# Minibinder variants against a DUF6593 domain-containing protein

The target is a DUF6593 domain-containing protein from Atheliaceae.

Target sequence: MPSLSITLENYLPWATKYLDSQGYVLYETRTDIQDGANHTVIQNDRDETIATLHWRDVLPDEIKLKGETKYQSIHGWLHKSHIPLNYDVKVKDDAGRGYIWKGNAPGLLLQLHTAEDDSTPIATFHGSVFLPREDGKDPHQPPARSLATLELTERAQEVRDFVITSFVVLEKGRQITHGVDAMRQTGAVVNASEKTNHPSARKPQSTSD

Starting binder sequence: GAEEKAQFLATKFVEVWREENPDLTAEDLRRIGKVFHDKAYPDVEYSGFEAALDEAIAEHNRRHGR

All structures and binding outcomes here are computed predictions, and none is measured.

## 1. Ile32→Leu

Ile32, in the binder's second helix, rests against target Leu12. Relative to the starting design, the first parent sequence, Ile32→Leu is predicted to reduce binding sharply. The variant has no reliable placement on the target. Leucine is the same size as isoleucine but branches farther from the backbone, so its shape may fit poorly among this parent's neighbouring side chains.

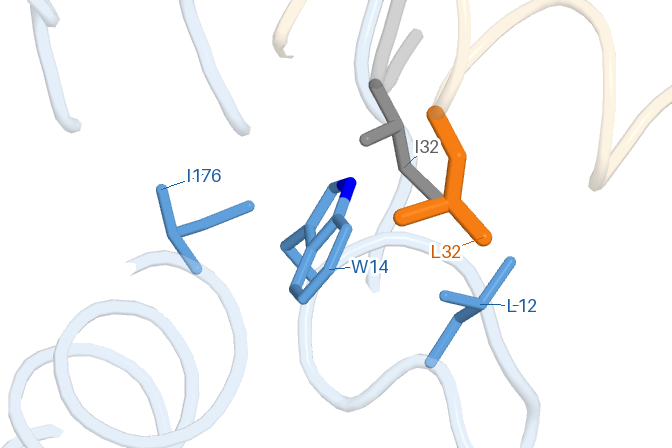
Ile32→Leu, with the old side chain in gray, the new one in orange, and target Leu12, Trp14 and Ile176 in blue. The close-ups each come from a single predicted structure, whose polar contacts are dashed; the text goes by what most predictions agree on, which may be fewer bonds.

## 2. Tyr41→Leu

Tyr41 lies in a binder loop and has no lasting contact with the target. Once Tyr41→Leu is introduced, predicted binding becomes much weaker. The model settles on no clear complex, and the parent's contacts do not explain why.

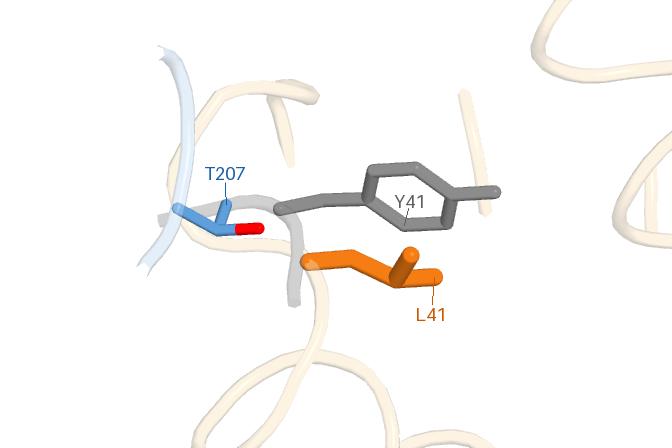
Tyr41→Leu overlaid on the parent's pose, with target Thr207.

## 3. Arg31→Tyr + Phe36→Asn

In the binder's second helix, Arg31 touches target Trp14, Ala15 and Thr31 and forms hydrogen bonds with Thr31 and Asn38. Binder Phe36 lies against target Val180 and Met183. Carrying Arg31→Tyr + Phe36→Asn, the binder is expected to bind far less readily. No dependable bound arrangement emerges. A small polar asparagine probably covers the hydrophobic patch poorly, although the effects of the two changes cannot be separated here.

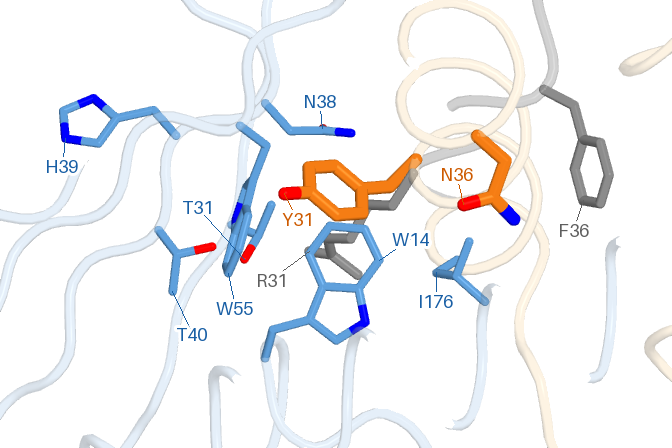
Arg31→Tyr + Phe36→Asn overlaid on the parent's pose, with target residues including Trp14, Thr31, Asn38 and Ile176.

## 4. Asn21→Asp

Asn21, in the loop after the binder's first helix, touches target Tyr11 and hydrogen-bonds to both Tyr11 and Arg145. The modelled complex bearing Asn21→Asp is likely much looser than with the parent sequence. Its geometry is too uncertain to assign contacts. Aspartate keeps the shape of asparagine but trades a hydrogen-bond donor for a negative charge, which may be costly to bury against the tyrosine.

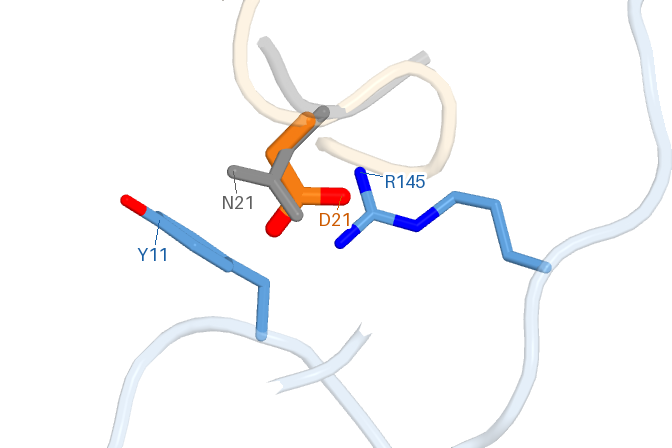
Asn21→Asp overlaid on the parent's pose, with target Tyr11 and Arg145.

## 5. Arg31→Leu

Binder Arg31 lies across target Trp14, Ala15 and Thr31. It hydrogen-bonds to the backbone of that threonine and, through its own backbone, to target Asn38. The predicted effect of Arg31→Leu is to improve binding greatly, and this variant becomes the parent sequence.

Leu31 gives up those hydrogen bonds and nestles against target Leu12, Thr31 and Ile33. Nearby, binder Ile32 gains target Trp14, binder Val35 gains target Lys172, and binder Lys34 leaves target Gly36 for Asn38. A compact aliphatic side chain likely suits this largely nonpolar patch better than a long charged one and lets the helix seat more closely.

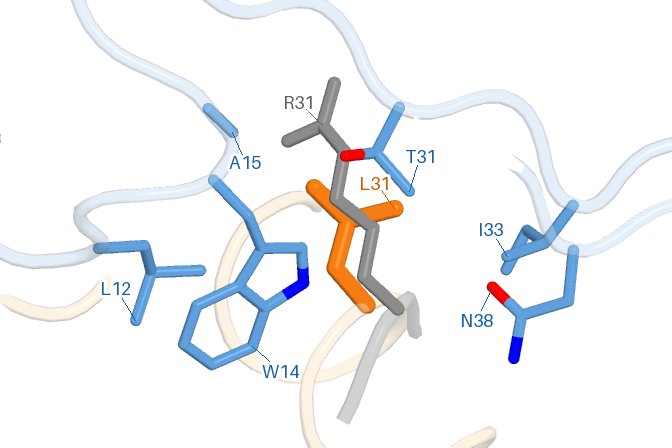
Arg31→Leu, with target Leu12, Trp14, Ala15, Thr31, Ile33 and Asn38.

## 6. Asp28→Val

Asp28, early in the binder's second helix, touches target Leu12. With Asp28→Val in place, the design is predicted to be a far weaker binder. No convincing docked position remains, although valine might seem a natural partner for leucine. One possible cause is the helix itself, since aspartate is favorable near a helix's amino end and β-branched valine is a poor helix former.

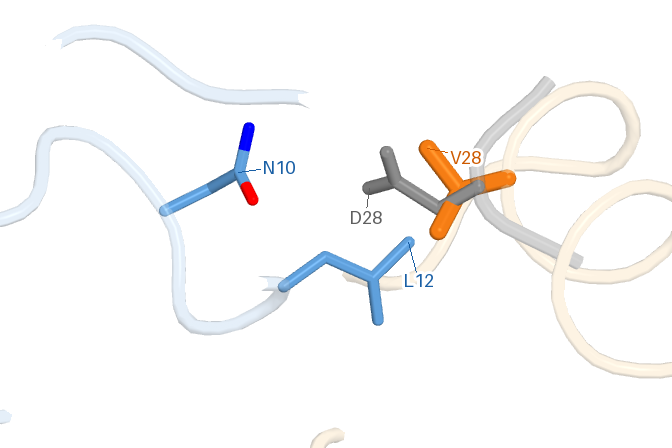
Asp28→Val, with target Asn10 and Leu12.

## 7. Asp38→Glu

Asp38, late in the binder's second helix, sits against target Asp57 despite their shared negative charge. With Asp38→Glu, the binder is computed to bind the target less readily. Glu38 keeps the same like-charge contact, while binder Phe13 loses target Met183. The longer side chain does not remove the repulsion and may disturb packing elsewhere.

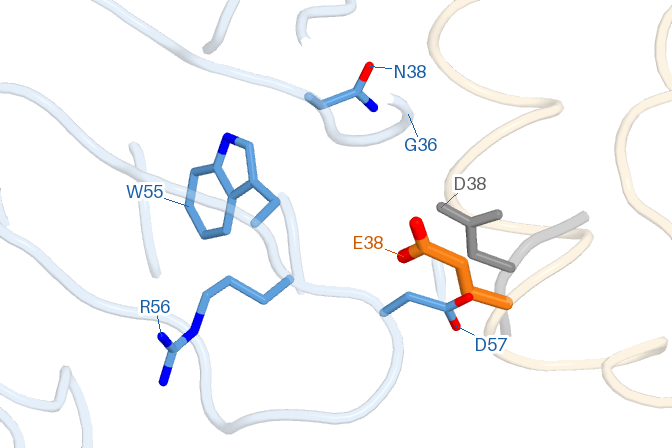
Asp38→Glu, with target Gly36, Asn38, Trp55, Arg56 and Asp57.

## 8. Glu20→Leu + Leu31→Glu

Glu20, in the binder's first helix, touches and hydrogen-bonds to target His178, and its backbone bonds to target Arg145. Binder Leu31 covers target Leu12, Thr31 and Ile33. The complex bearing Glu20→Leu + Leu31→Glu is predicted to be far looser than with the parent sequence.

Leu20 still meets His178 but makes neither hydrogen bond, and Glu31 retains only Ile33. Binder Leu24 loses target Tyr11, and binder Lys34 loses target Ile33 and Asn38. Removing polar bonds and placing a charge on a nonpolar patch could each contribute.

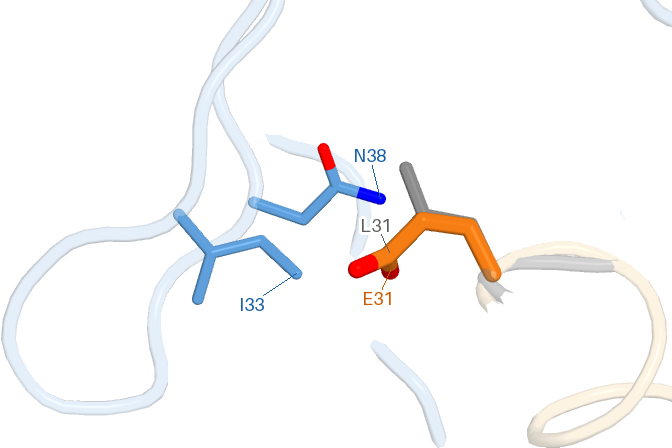
Leu31→Glu, with the parent binder overlaid on the new pose beside target Ile33 and Asn38.

## 9. Asn21→Asp

In the current parent sequence, binder Asn21 touches target Tyr11 without its earlier hydrogen bonds. What Asn21→Asp does to predicted binding in this background is reduce it greatly. Asp21 still touches Tyr11, so the contacts alone do not account for the drop. As in variant 4, the cost of shielding a charge from water is a plausible cause.

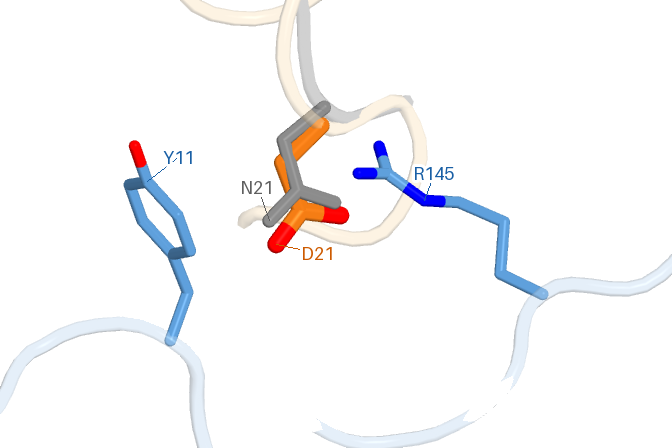
Asn21→Asp, with target Tyr11 and Arg145.

## 10. Lys34→Met

Lys34, in the binder's second helix, lies along target Ile33 and Asn38. Once Lys34→Met is introduced, the binder becomes much weaker in the prediction.

Met34 keeps only Ile33, and the binder shifts on the target. In the binder's loop, Pro22 reaches target Pro143 and Asp23 reaches target Phe130 and Pro142. Meanwhile binder Trp17, Glu20 and Leu31 lose their links to target Ile176, Arg145 and Thr31, respectively. Lysine's charged tip may suit this partly polar edge and help hold the binder's orientation.

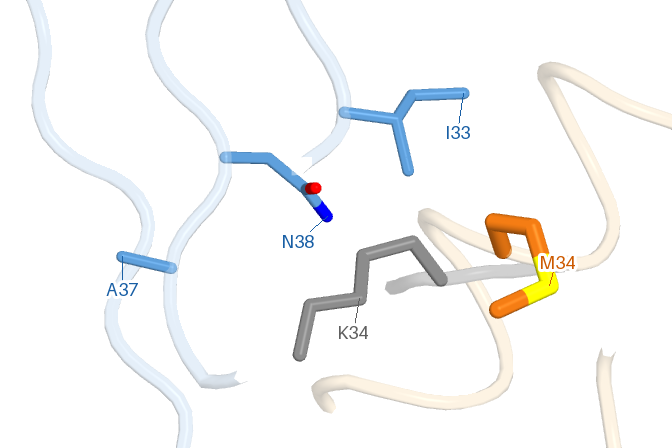
Lys34→Met, with target Ile33, Ala37 and Asn38.

## 11. Val35→Ile

Val35, in the binder's second helix, faces Lys172 and Ile176 on a target helix. Bearing Val35→Ile, the binder is expected to engage the target far less readily. Ile35 keeps both partners, but binder Leu31 comes away from target Leu12. Space here is probably tight, so even one added carbon could prop the helices apart.

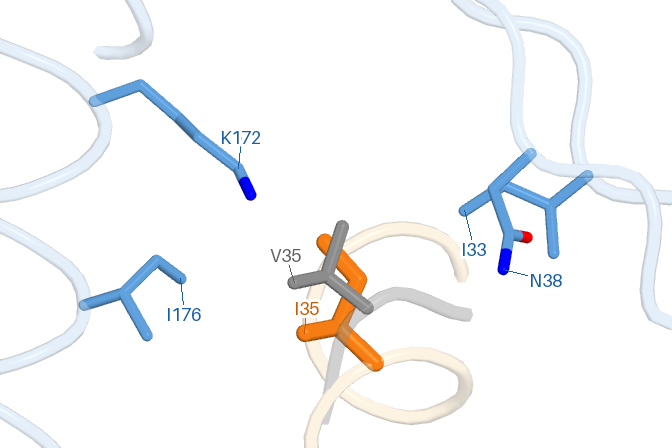
Val35→Ile, with target Ile33, Asn38, Lys172 and Ile176.

## 12. Leu31→Tyr

Binder Leu31 sits among target Leu12, Thr31 and Ile33. The computed complex with Leu31→Tyr is likely far looser than that of the parent sequence.

Tyr31 leaves Leu12, adds target Trp14, Asn38 and Lys172, and hydrogen-bonds to Asn38. The binder moves: its Lys34 loses Asn38, its Val35 loses Lys172, and its Leu24 switches from target Tyr11 to Leu12. The ring seems too bulky, gaining its contacts at the expense of its neighbours.

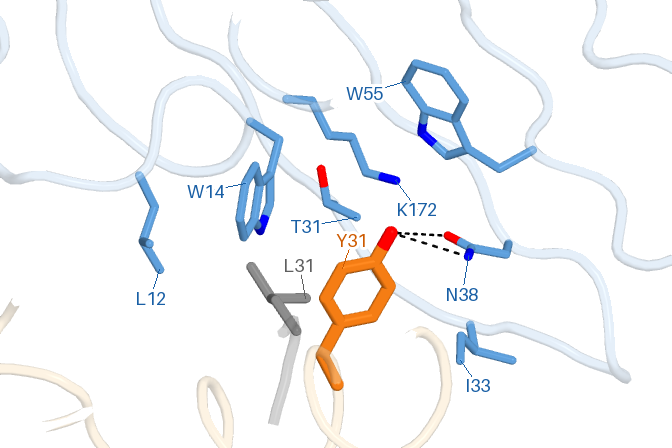
Leu31→Tyr, with target Leu12, Trp14, Thr31, Ile33, Asn38, Trp55 and Lys172.

## 13. His64→Tyr

His64, in the binder's third helix, makes no persistent contact with the target. His64→Tyr does essentially nothing to predicted binding, and the parent sequence keeps histidine. Tyr64 finds no stable partner either, consistent with a position outside the interface.

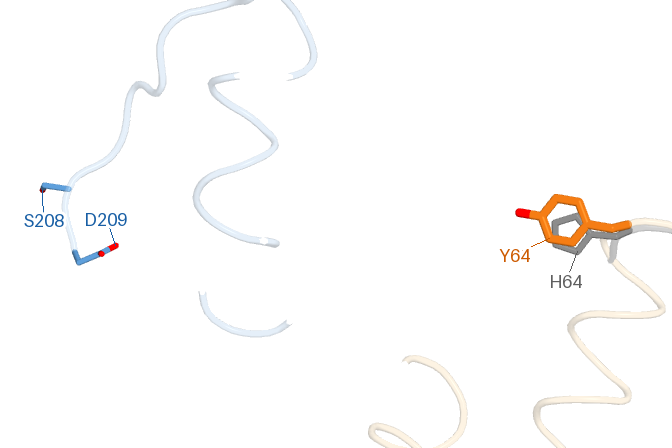
His64→Tyr, with target Ser208 and Asp209.

## 14. Leu24→Lys

Leu24, in the loop between the binder's first two helices, leans on target Tyr11. After Leu24→Lys, the design is modelled as a much weaker binder. Lys24 hydrogen-bonds to target Asn10 and the Tyr11 backbone, but the packing against Tyr11 from binder positions 21 and 24 disappears, and binder Leu31 loses target Thr31. The new polar bonds apparently cannot replace the cover over the tyrosine.

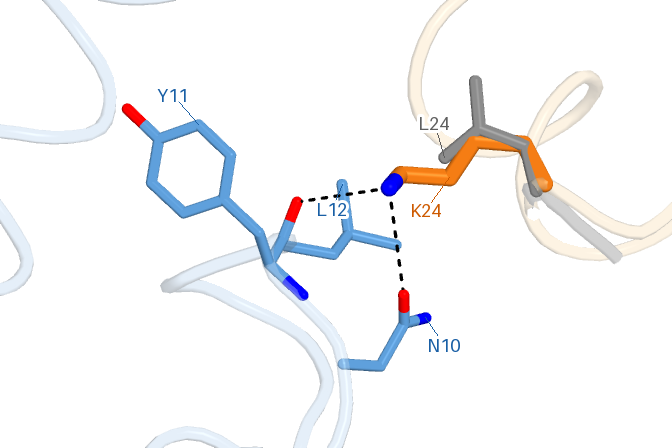
Leu24→Lys, with target Asn10, Tyr11 and Leu12.

## 15. Phe13→Ile + Val16→Ala

Phe13 and Val16, in the binder's first helix, both touch target Met183, and Val16 also meets target Ala182. With Phe13→Ile + Val16→Ala, the binder is predicted to bind far less readily. It can no longer be placed with confidence. Both side chains shrink, probably leaving Met183 poorly enclosed, but neither change is tested alone.

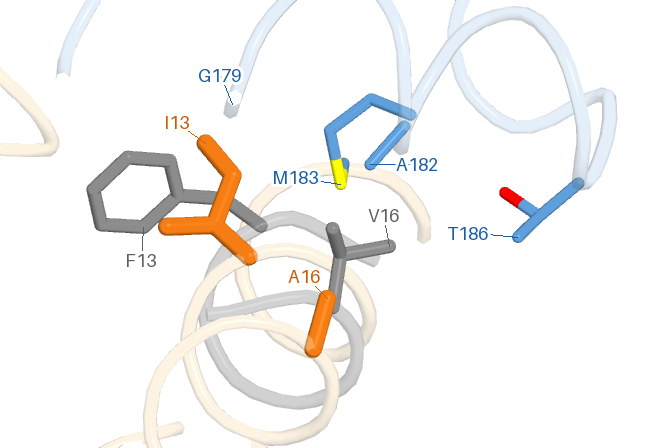
Phe13→Ile + Val16→Ala, with target Gly179, Ala182, Met183 and Thr186.

## 16. Ile32→Leu + Val35→Ala

Binder Ile32 now touches target Leu12 and Trp14, while binder Val35, a helical turn away, touches target Lys172 and Ile176. The modelled complex bearing Ile32→Leu + Val35→Ala is likely tighter than with the parent sequence, and both changes are carried forward.

Leu32 keeps the same partners and Ala35 keeps only Ile176. Binder Ala40 gains target Val180, and binder Trp17 trades Ile176 for target Tyr11 and Gln175. Alanine may relieve crowding, in keeping with variant 11, and both new residues favor helices. Ile32→Leu alone fares badly in variant 1, so its effect may depend on having Leu31, Ala35 or both. Neither change can be credited separately.

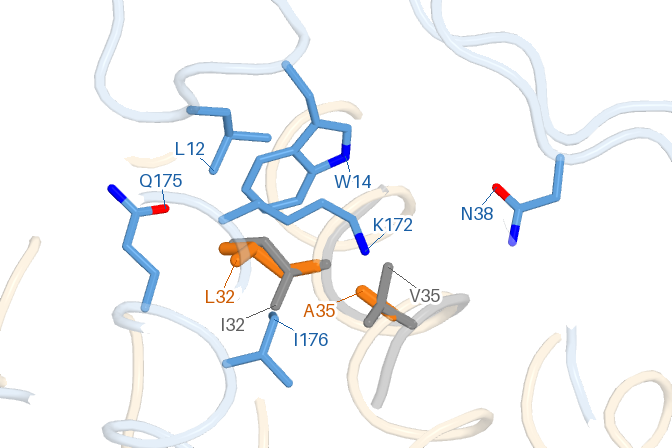
Ile32→Leu + Val35→Ala, with target Leu12, Trp14, Asn38, Lys172, Gln175 and Ile176.

## 17. Tyr41→Lys

Tyr41, in the loop after the binder's second helix, only grazes target Asn191. Relative to the parent sequence, Tyr41→Lys is predicted to improve binding, and the change is kept. Lys41 forms a salt bridge with target Asp57 and a hydrogen bond to its backbone. Binder Trp17 returns from target Tyr11 and Gln175 to Ile176. The gain likely comes from charge pairing, which the leucine of variant 2 cannot offer, and lysine may also offset the repulsion between Asp57 and binder Asp38.

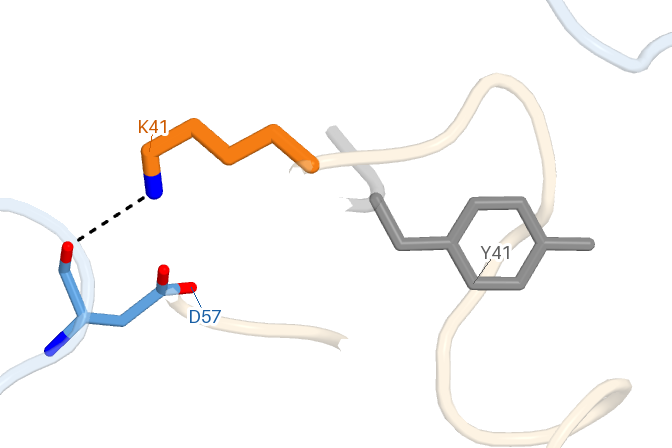
Tyr41→Lys, with target Asp57.

## Final design and what the target favors

The best design is variant 17, which carries Arg31→Leu + Ile32→Leu + Val35→Ala + Tyr41→Lys. It is predicted to bind far better than the start, with a confidently modelled interface.

Final binder sequence: GAEEKAQFLATKFVEVWREENPDLTAEDLRLLGKAFHDKAKPDVEYSGFEAALDEAIAEHNRRHGR

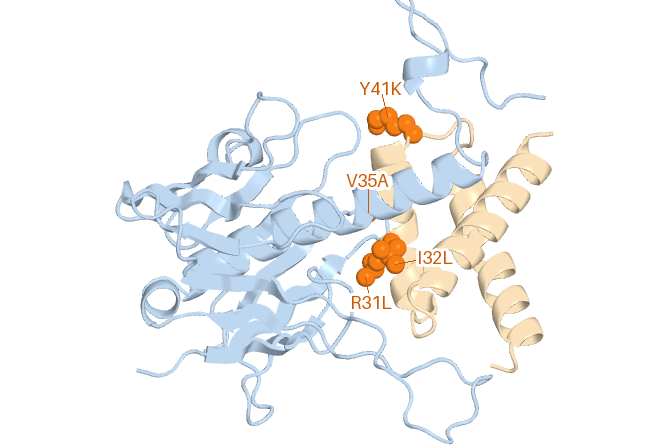
The whole final complex, with the target in pale blue, the binder in pale orange, and side chains that differ from the start as orange spheres.

The predictions favor closely fitted nonpolar side chains along the binder's second helix. Position 31 does best with leucine against target Leu12, Thr31 and Ile33. Leucine at 32 is favored together with a small alanine at 35, which faces target Ile176. Binder Phe13, Val16, Trp17 and Phe36 cover the target helix from Ile176 to Met183 and appear worth keeping, though Trp17 is never varied and the others change only in pairs.

Around this core, the predictions favor neutral Asn21 and hydrophobic Leu24 against target Tyr11, the hydrogen bonds of binder Glu20, lysine at binder position 34, and a positive side chain at 41 to meet target Asp57. They disfavor charge or an aromatic ring at binder position 31, extra bulk at 35, aspartate at 21, lysine at 24, valine at 28, a longer acid at 38 and leucine at 41. Added contacts alone are a poor guide, since several variants gain them while loosening the neighbouring packing and are predicted to bind worse.